Substitutions in an antibody Fv against a plasmid maintenance system killer protein

The target is the plasmid maintenance system killer protein from Arcicella, or possibly one domain of it.

Target sequence: MIVEFISEELLNLYVGNQKGKPKFQESVLRQYRKVIDLMLSVESIADLRQFKSLNLHALERELVGKFAVRVNMKYRIVFSLIEDEIQIEGILVEDLTDYH

The site combines the target's N-terminal strand, the loop and helix that follow it, and an acidic stretch near the C-terminus. The binder is an antibody Fv.

Starting design: VH: DVQLQESGPSLVKPSQTLSLTCSVTGDSISSLYLSWIRKFPGNRLEYMGYVDSYDEAYYNPSLKSRISITRDTSKNQYYLDLNSVTTEDTATYYCANRYGRYWGQGTLVTVSA VL: DIVLTQSPATLSVTPGNSVSLSCRASQSIRNSLHWYQQKSHESPRLLIKYTSKLESGIPSRFSGSGSGTDFTLSINSVETEDFGMYFCQQRIIIQVTFGGGTKLEIK

Structure prediction before any mutation:
């Protein structure tokens, strides 16, 4: 799938070009990058749902229209869907945050 | 097929609000993410922002204090409001889908005393 | 901001010859580099998406290549209808940016 990032900070966490003091342990960043690589490698959200360890689920209330996937026991990636074309699905990565 | 058309004033005075409308017609417009882009004299393009199908807007940080992008789904219309304009906001304004396949014809807005 | 630098600013070519236009990003944008053409008095037209994917209806003489920070738009056997402005765009982050443009003109 297509993957885009809401901020330069989230992009830099993926490419390994972080500025300033680290916000996340290297193990969290390694898993973040691994999940992003998986998103890039699949063709649809349905394909991504087949990876049970990700715990892909829709969010509710003020986050309706957004989704989350698991990074580890503490962190998740929050994202929304973007449509490039009728036949191409994409993801906008919006946050790497703890479970609340 | 999707068609976009910008409308609004061609002349706005400094310190006023520039308000533009994008009217959308054609097939399959329910999931359209609508963007505003402007072209300055000298051929520089600036992406202004977009609004998604959940009415959440995403703005260029350089404009965030002055810009509002909204929509009315019952009219298939999208709106740009840019507050406190100066002569540096003189540009041709386009609406386009986020992925750049569909563009309006553009409308020149001159900001002049 | 992710800055896109296009070169050259102006490129003069005789129809039938081939050209290459450069776009360089200030940081890696992976493959999220898109090319637009804008002729006089027209709206921008998407040519190439995601570095190398040709948009539907665009002639096959247009092609794109590159990755990371360095990208190229190539036009094989330029036709008279190809003269105009060319812009690169990145969409890897929500703050979309455009390059400054390359003017393709007749030699």
């Amino acid at each position: 799938m297509i993957v885009e990032f809401i901020s330069e900070e989230l992009l830099n966490l993926y490419v390994g070009n972080q500025k300033g003091k680290p916000k996340f342990q290297e193990s969290v960043l390694r898993q973040y990058r691994k999940v992003i690589d998986l998103m890039l490698s699949v063709e649809s959200i349905a394909d991504l749902r087949q990876f049970k360890s990700l715990n892909l689920h829709a969010l509710e209330r003020e986050l309706v229209g957004k989704f989350a996937v698991r990074v580890n026991m503490k962190y998740r990636i929050v994202f929304s869907l973007i449509e490039d074309e009728i036949q191409i699905e994409g993801i906008l990565v919006e946050d790497l945050t703890d479970y609340h | 097929d999707v068609q976009l058309q910008e409308s609004g004033p061609s002349l706005v005075k400094p310190s006023q609000t520039l308000s533009l409308t994008c009217s959308v017609t054609g097939d399959s417009i329910s999931s359209l993410y609508l963007s505003w882009i402007r072209k300055f004299p000298g051929n520089r393009l600036e992406y202004m922002g977009y609004v998604d199908s959940y009415d959440e807007a995403y703005y260029n940080p350089s404009l965030k204090s002055r810009i509002s992008i909204t929509r009315d789904t019952s009219k298939n219309q999208y709106y740009l409001d840019l507050n406190s304009v100066t002569t540096e906001d003189t540009a041709t304004y386009y609406c386009a889908n986020r992925y750049g396949r569909y563009w309006g014809q553009g409308t020149l807005v001159t900001v002049s005393a | 901001d992710i800055v896109l630098t296009q070169s050259p600013a102006t490129l003069s070519v005789t129809p039938g010859n081939s050209v290459s236009l450069s776009c360089r990003a200030s940081q890696s944008i992976r493959n999220s580099l898109h090319w637009y053409q804008q002729k006089s008095h027209e709206s921008p037209r998407l040519l190439i998406k995601y570095t190398s994917k040709l948009e539907s209806g665009i002639p096959s003489r247009f092609s794109g290549s590159g990755s990371g920070t360095d990208f190229t738009l190539s036009i094989n056997s330029v036709e008279t209808e190809d003269f105009g402005m060319y812009f690169c765009q990145q969409r890897i982050i929500i703050q979309v940016t455009f390059g400054g443009g390359t003017k393709l003109e007749i030699k």

Binder residues carry the prefix HC (heavy chain) or LC (light chain), and unprefixed residues belong to the target. Numbering is sequential along each chain. All structures and binding outcomes here are computed predictions, untested by experiment. The starting design is the first baseline.

Trial 1 combines HC Y54F, LC S28R and LC R91I, and is predicted to bind far more weakly. In the baseline, HC Y54 rests on G65, LC S28 grazes L11 and V15, and LC R91 lies at the edge of E4 and D84. The variant cannot be placed reliably on the target, so its contacts offer no explanation.

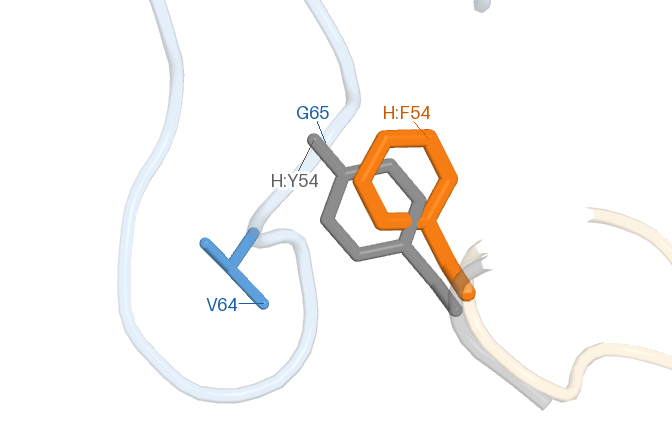
HC Y54F near target V64 and G65, overlaid on the baseline pose, with the old side chain gray, the new one orange and target residues blue. Here and below, any dashes link polar atoms that lie close in one sampled model; a bond that most other predictions lack is treated as absent in the text.

Trial 2 makes HC Y99M, LC I92F and LC I94L, and the predicted effect is negative. Both LC positions keep their packing and their backbone hydrogen bonds with F5. HC M99 still meets I82 and D84 but lacks the tyrosine's hydrogen bonds to the E83 and D84 backbone, a plausible cost that this trial does not isolate.

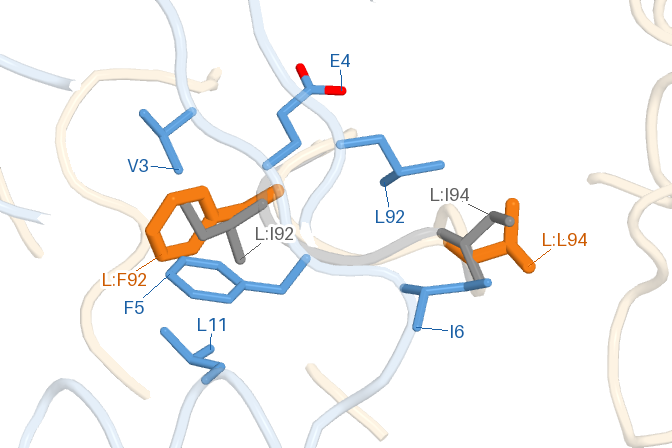
LC I92F and LC I94L with target F5, I6 and L11.

Trial 3, with LC Q27K, LC K49S and LC I92G, has a strongly negative predicted effect. The original side chains supply a hydrogen bond to E8, a salt bridge to E85 and packing against F5 and L11, respectively. Losing any of these could matter, but no dependable model of the complex emerges.

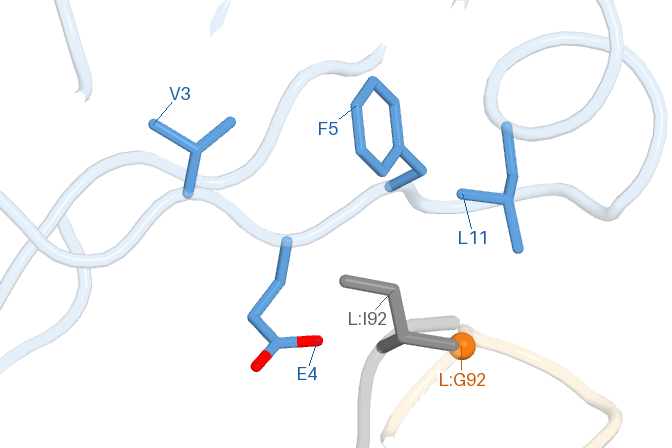
LC I92G beside target V3, E4, F5 and L11.

Trial 4 tests LC R91L alone and is predicted to bind more weakly. Arginine brushes E4 and D84, while leucine only brushes E4. A hydrocarbon side chain probably suits these carboxylates poorly, and new hydrogen bonds elsewhere, to N12 and Y14, do not compensate.

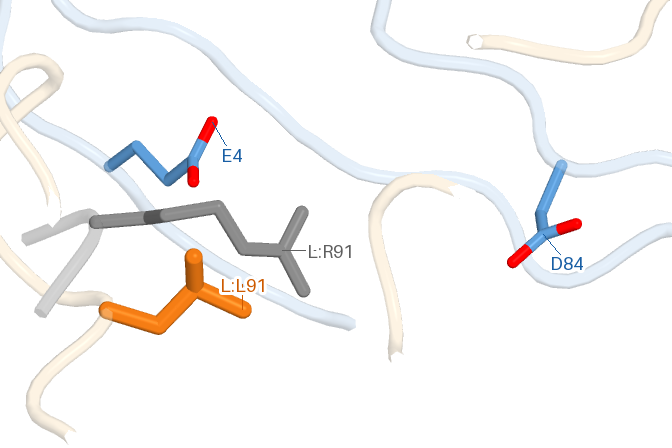
LC R91L near target E4 and D84.

Trial 5, LC R91S, is predicted to bind more tightly and becomes the baseline. Serine replaces arginine's marginal contacts with a hydrogen bond to E4, and LC Y50 gains one to the same residue. Taken with the leucine result, this suggests that a short polar group fits here better than a long cation or a hydrophobe.

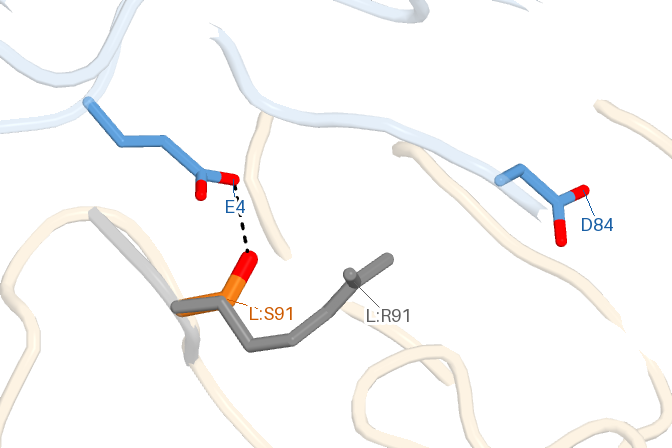
LC R91S near target E4 and D84.

Trial 6 introduces HC S31Y, and predicted binding is about the same. Serine lies against E85 and hydrogen-bonds to its backbone, whereas tyrosine hardly reaches it. That contact appears dispensable. The baseline keeps serine.

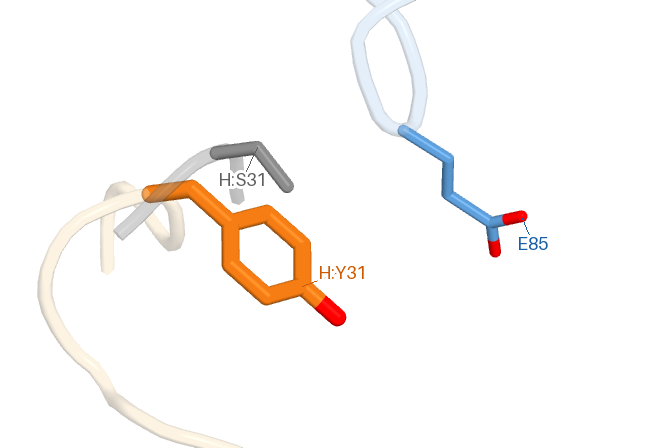
HC S31Y beside target E85.

Trial 7 combines HC Y54F, HC R98K and HC Y102F, with a neutral predicted effect. HC F54 stays against G65, but HC K98 loses the salt bridge to E4 and HC F102 lacks the hydroxyl that bonds to E85. These polar contacts seem to contribute little here. None of the substitutions is kept.

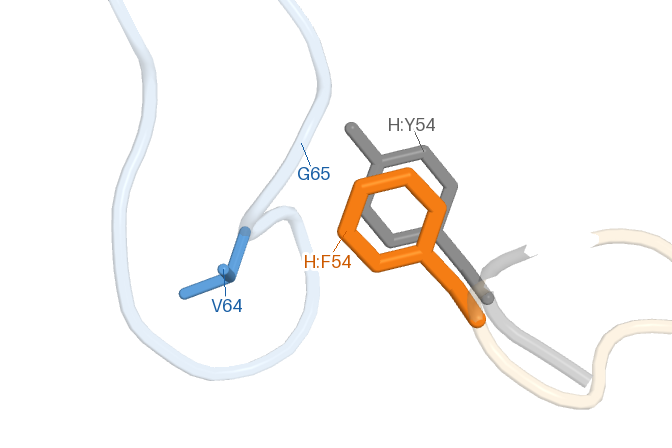
HC Y54F with target V64 and G65.

Trial 8 makes HC N97W, LC S91H and LC I92Y, and is predicted to bind much more weakly. Larger rings replace an asparagine skirting D84, the serine bonded to E4 and the isoleucine against F5 and L11. Crowding is possible, but the variant's placement is too uncertain to confirm it.

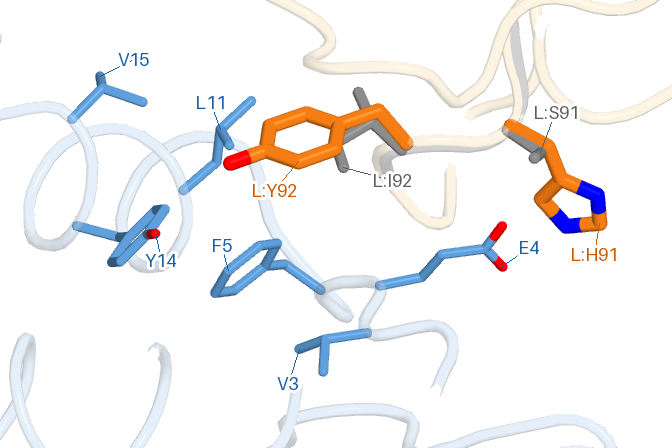
LC I92Y and LC S91H overlaid on the baseline pose, near target E4, F5 and L11.

Trial 9 is LC S32T, and the predicted effect is negative. Serine lightly touches E4, and threonine adds only faint contacts with I2 and V3. The extra methyl group may fit awkwardly against the strand, though the contacts give no clear cause.

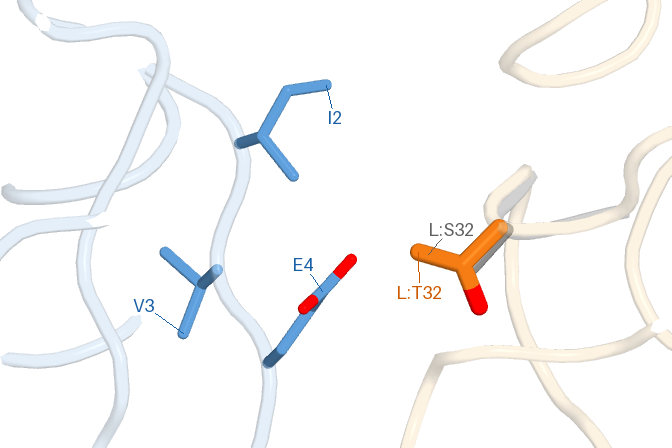
LC S32T alongside target I2, V3 and E4.

Trial 10 brings together HC Y99R, LC I29V and LC N31R. It is predicted to bind more tightly, and all three enter the baseline. HC R99 trades tyrosine's packing on I82, E83 and D84 and its bond to the E83 backbone for loose contact with E83, D84 and E89. Neither LC position steadily touches the target, before or after, and HC R98 and LC Y50 lose their bonds to E4. The contacts do not explain the gain, although added positive charge facing an acidic target might.

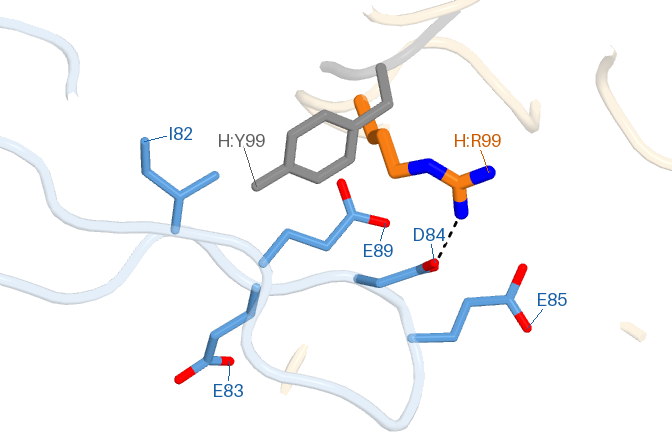
HC Y99R near target E83, D84 and E89.

Trial 11, with HC Y102Q, LC S28G and LC S91R, is predicted to bind far more weakly. LC R91 forms a salt bridge with E4 in place of serine's hydrogen bond, while LC S32 stops packing there. HC Q102 loses the hydrogen bond to E85, and LC position 28 remains marginal to L11. The cause is not isolated, but a new salt bridge clearly does not guarantee a better prediction.

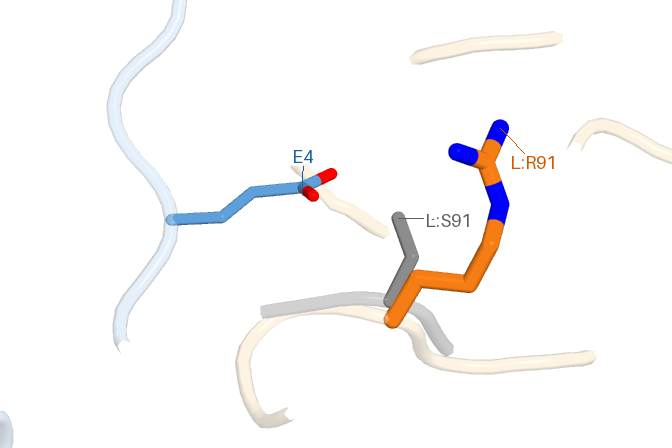
LC S91R beside target E4.

Trial 12 tests LC Y50D, with a negative predicted effect. The tyrosine ring covers I2, which aspartate scarcely reaches, and several HC contacts rearrange. Lost nonpolar packing and an extra negative charge near an acidic surface are both likely costs.

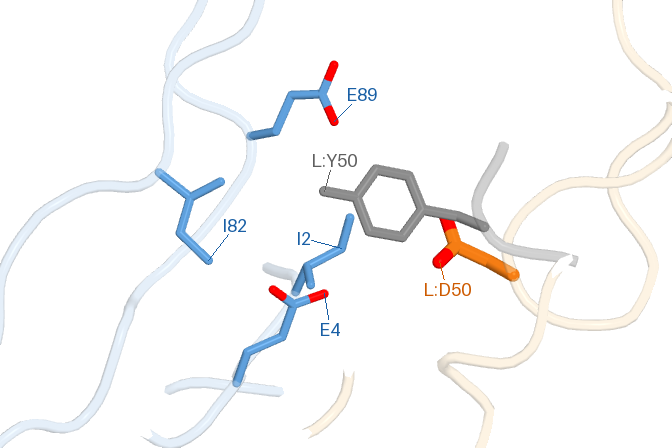
LC Y50D with target I2, E4, I82 and E89.

Trial 13 combines HC Y50R, HC R101K and LC I92W, and the predicted effect is strongly negative. HC position 50 stays at the fringe of target L92, and HC K101 keeps the salt bridge to E85 but not the packing. LC W92 holds F5 and L11 while shifting from E4 to V3, and neighboring LC I93 loses S7 and E8. The bulky indole may displace this loop, though the HC substitutions could also contribute.

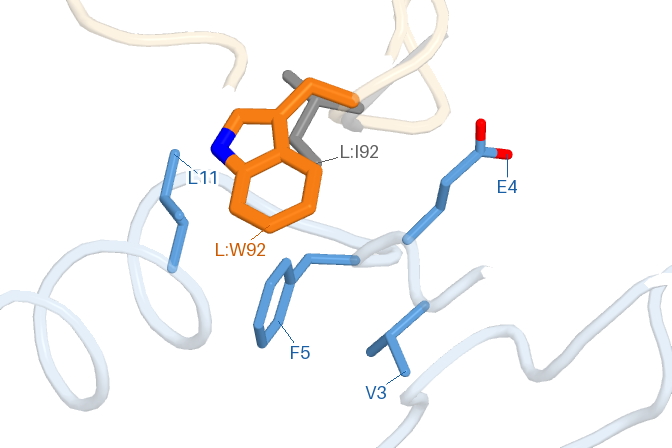
LC I92W with target V3, E4, F5 and L11.

Trial 14 makes LC R30A, LC Y50D and LC S91W, and is predicted to bind much more weakly. LC A30 gives up L40, LC D50 still meets I2, and LC W91 leans on E4 without serine's hydrogen bond. HC contacts with V64, G65 and K66 also disappear. The drop exceeds that of LC Y50D alone, suggesting a further cost from one or both of its partners.

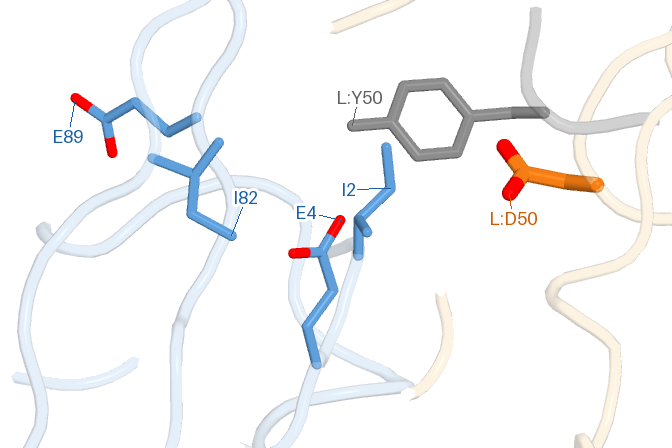
LC Y50D near target I2, E4, I82 and E89.

Trial 15, with HC Y54H, LC S32Y and LC Y50R, has a large negative predicted effect. HC H54 loosens from V64 and G65, while LC R50 stays on I2. LC Y32 abandons E4 to lie against I2 and V3 and bond to the V3 backbone. As in trial 9, enlarging LC S32 may be unfavorable, but here it is not tested alone.

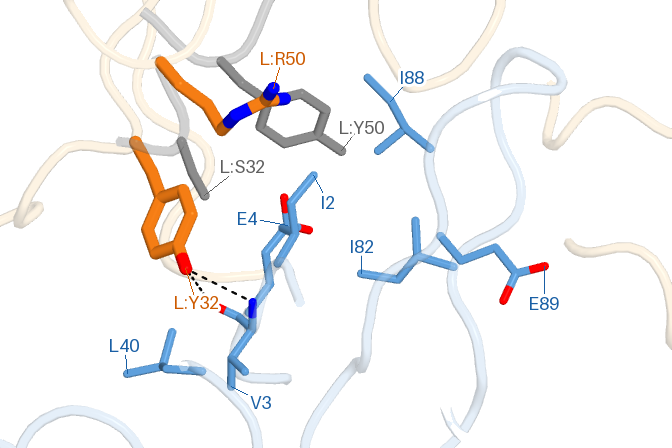
LC S32Y and LC Y50R near target I2, V3, E4 and E89.

Trial 16, LC R30L, is predicted to bind more tightly and joins the baseline. Arginine rests on L40, whereas leucine settles against Y14 in the helix, plausibly a good match between a branched hydrocarbon and an aromatic ring. LC Q27 also gains a hydrogen bond to N12 and HC R99 a salt bridge to E89, so some benefit may be indirect.

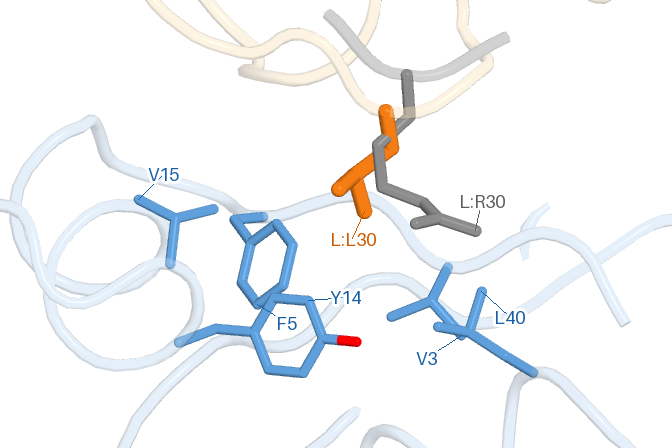
LC R30L with target Y14, V15 and L40.

Trial 17 introduces LC I94T and leaves predicted binding essentially unchanged. Threonine preserves the backbone hydrogen bond with F5 and the packing on I6, adding a bond to the I6 backbone and contact with target L92. The features both residues share seem to matter most. The baseline keeps isoleucine.

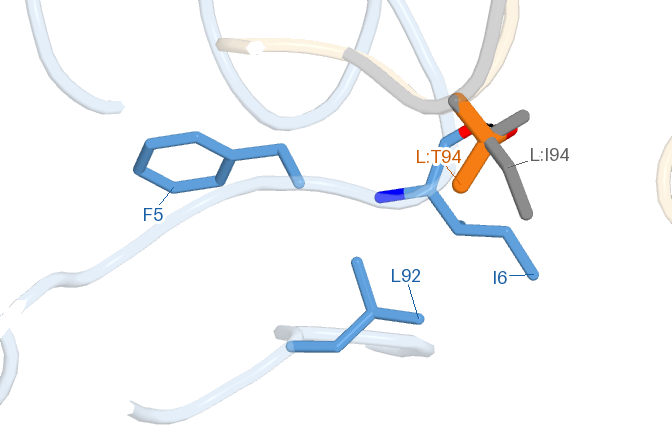
LC I94T beside target F5, I6 and L92.

Trial 18 is HC R99H, and the predicted effect is neutral. Histidine loses the salt bridge to E89 but stays on D84, lies against E83 and bonds to its backbone. The exchange appears roughly even, and arginine stays.

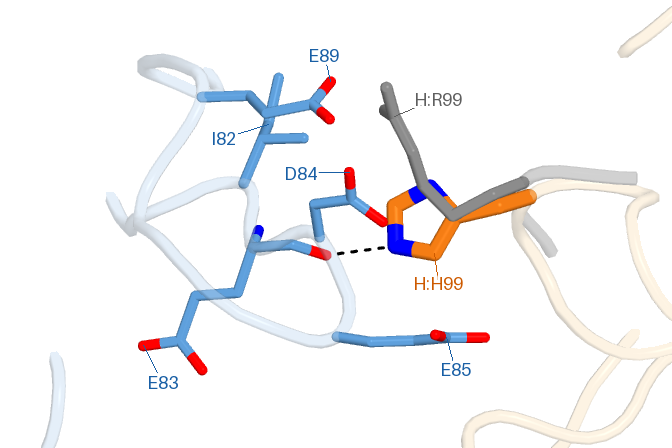
HC R99H near target E83, D84 and E89.

The best design is the one from trial 16, carrying HC Y99R, LC I29V, LC R30L, LC N31R and LC R91S. It is predicted to bind far more tightly than the start, and its interface is modelled with confidence.

Final design: VH: DVQLQESGPSLVKPSQTLSLTCSVTGDSISSLYLSWIRKFPGNRLEYMGYVDSYDEAYYNPSLKSRISITRDTSKNQYYLDLNSVTTEDTATYYCANRRGRYWGQGTLVTVSA VL: DIVLTQSPATLSVTPGNSVSLSCRASQSVLRSLHWYQQKSHESPRLLIKYTSKLESGIPSRFSGSGSGTDFTLSINSVETEDFGMYFCQQSIIIQVTFGGGTKLEIK

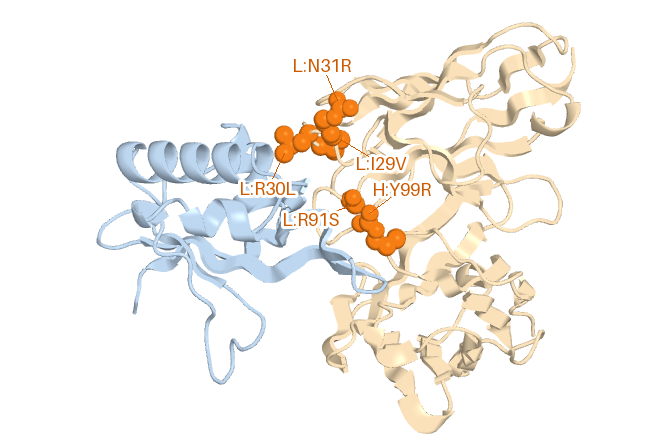
The final complex, with the target pale blue, the binder pale orange and side chains that differ from the start as orange spheres.

The predictions favor a binder whose light chain grips the target's first strand and helix. LC I92 and LC I94 pair their backbones with F5, and together with LC I93 they cover E4 through E8 and L11. Threonine also serves at LC position 94. Around E4, small hydroxyl side chains are preferred, as in LC S32 and LC S91. The ring of LC Y50 on I2 and the leucine at LC position 30 on Y14 supply nonpolar packing, while LC Q27 bonds to E8 and N12.

The heavy chain meets the acidic residues with polar and basic groups: HC N97 at D84, HC R98 at E4, HC R99 at E89 and HC Y102 at E85. The last three tolerate some substitution in the models. The predictions disfavor leucine at LC position 91, threonine at LC position 32 and aspartate at LC position 50. Bulky residues around E4 and replacements for LC I92 also look best avoided, although the aromatic substitutions and every change to LC I92 are tested only in combination.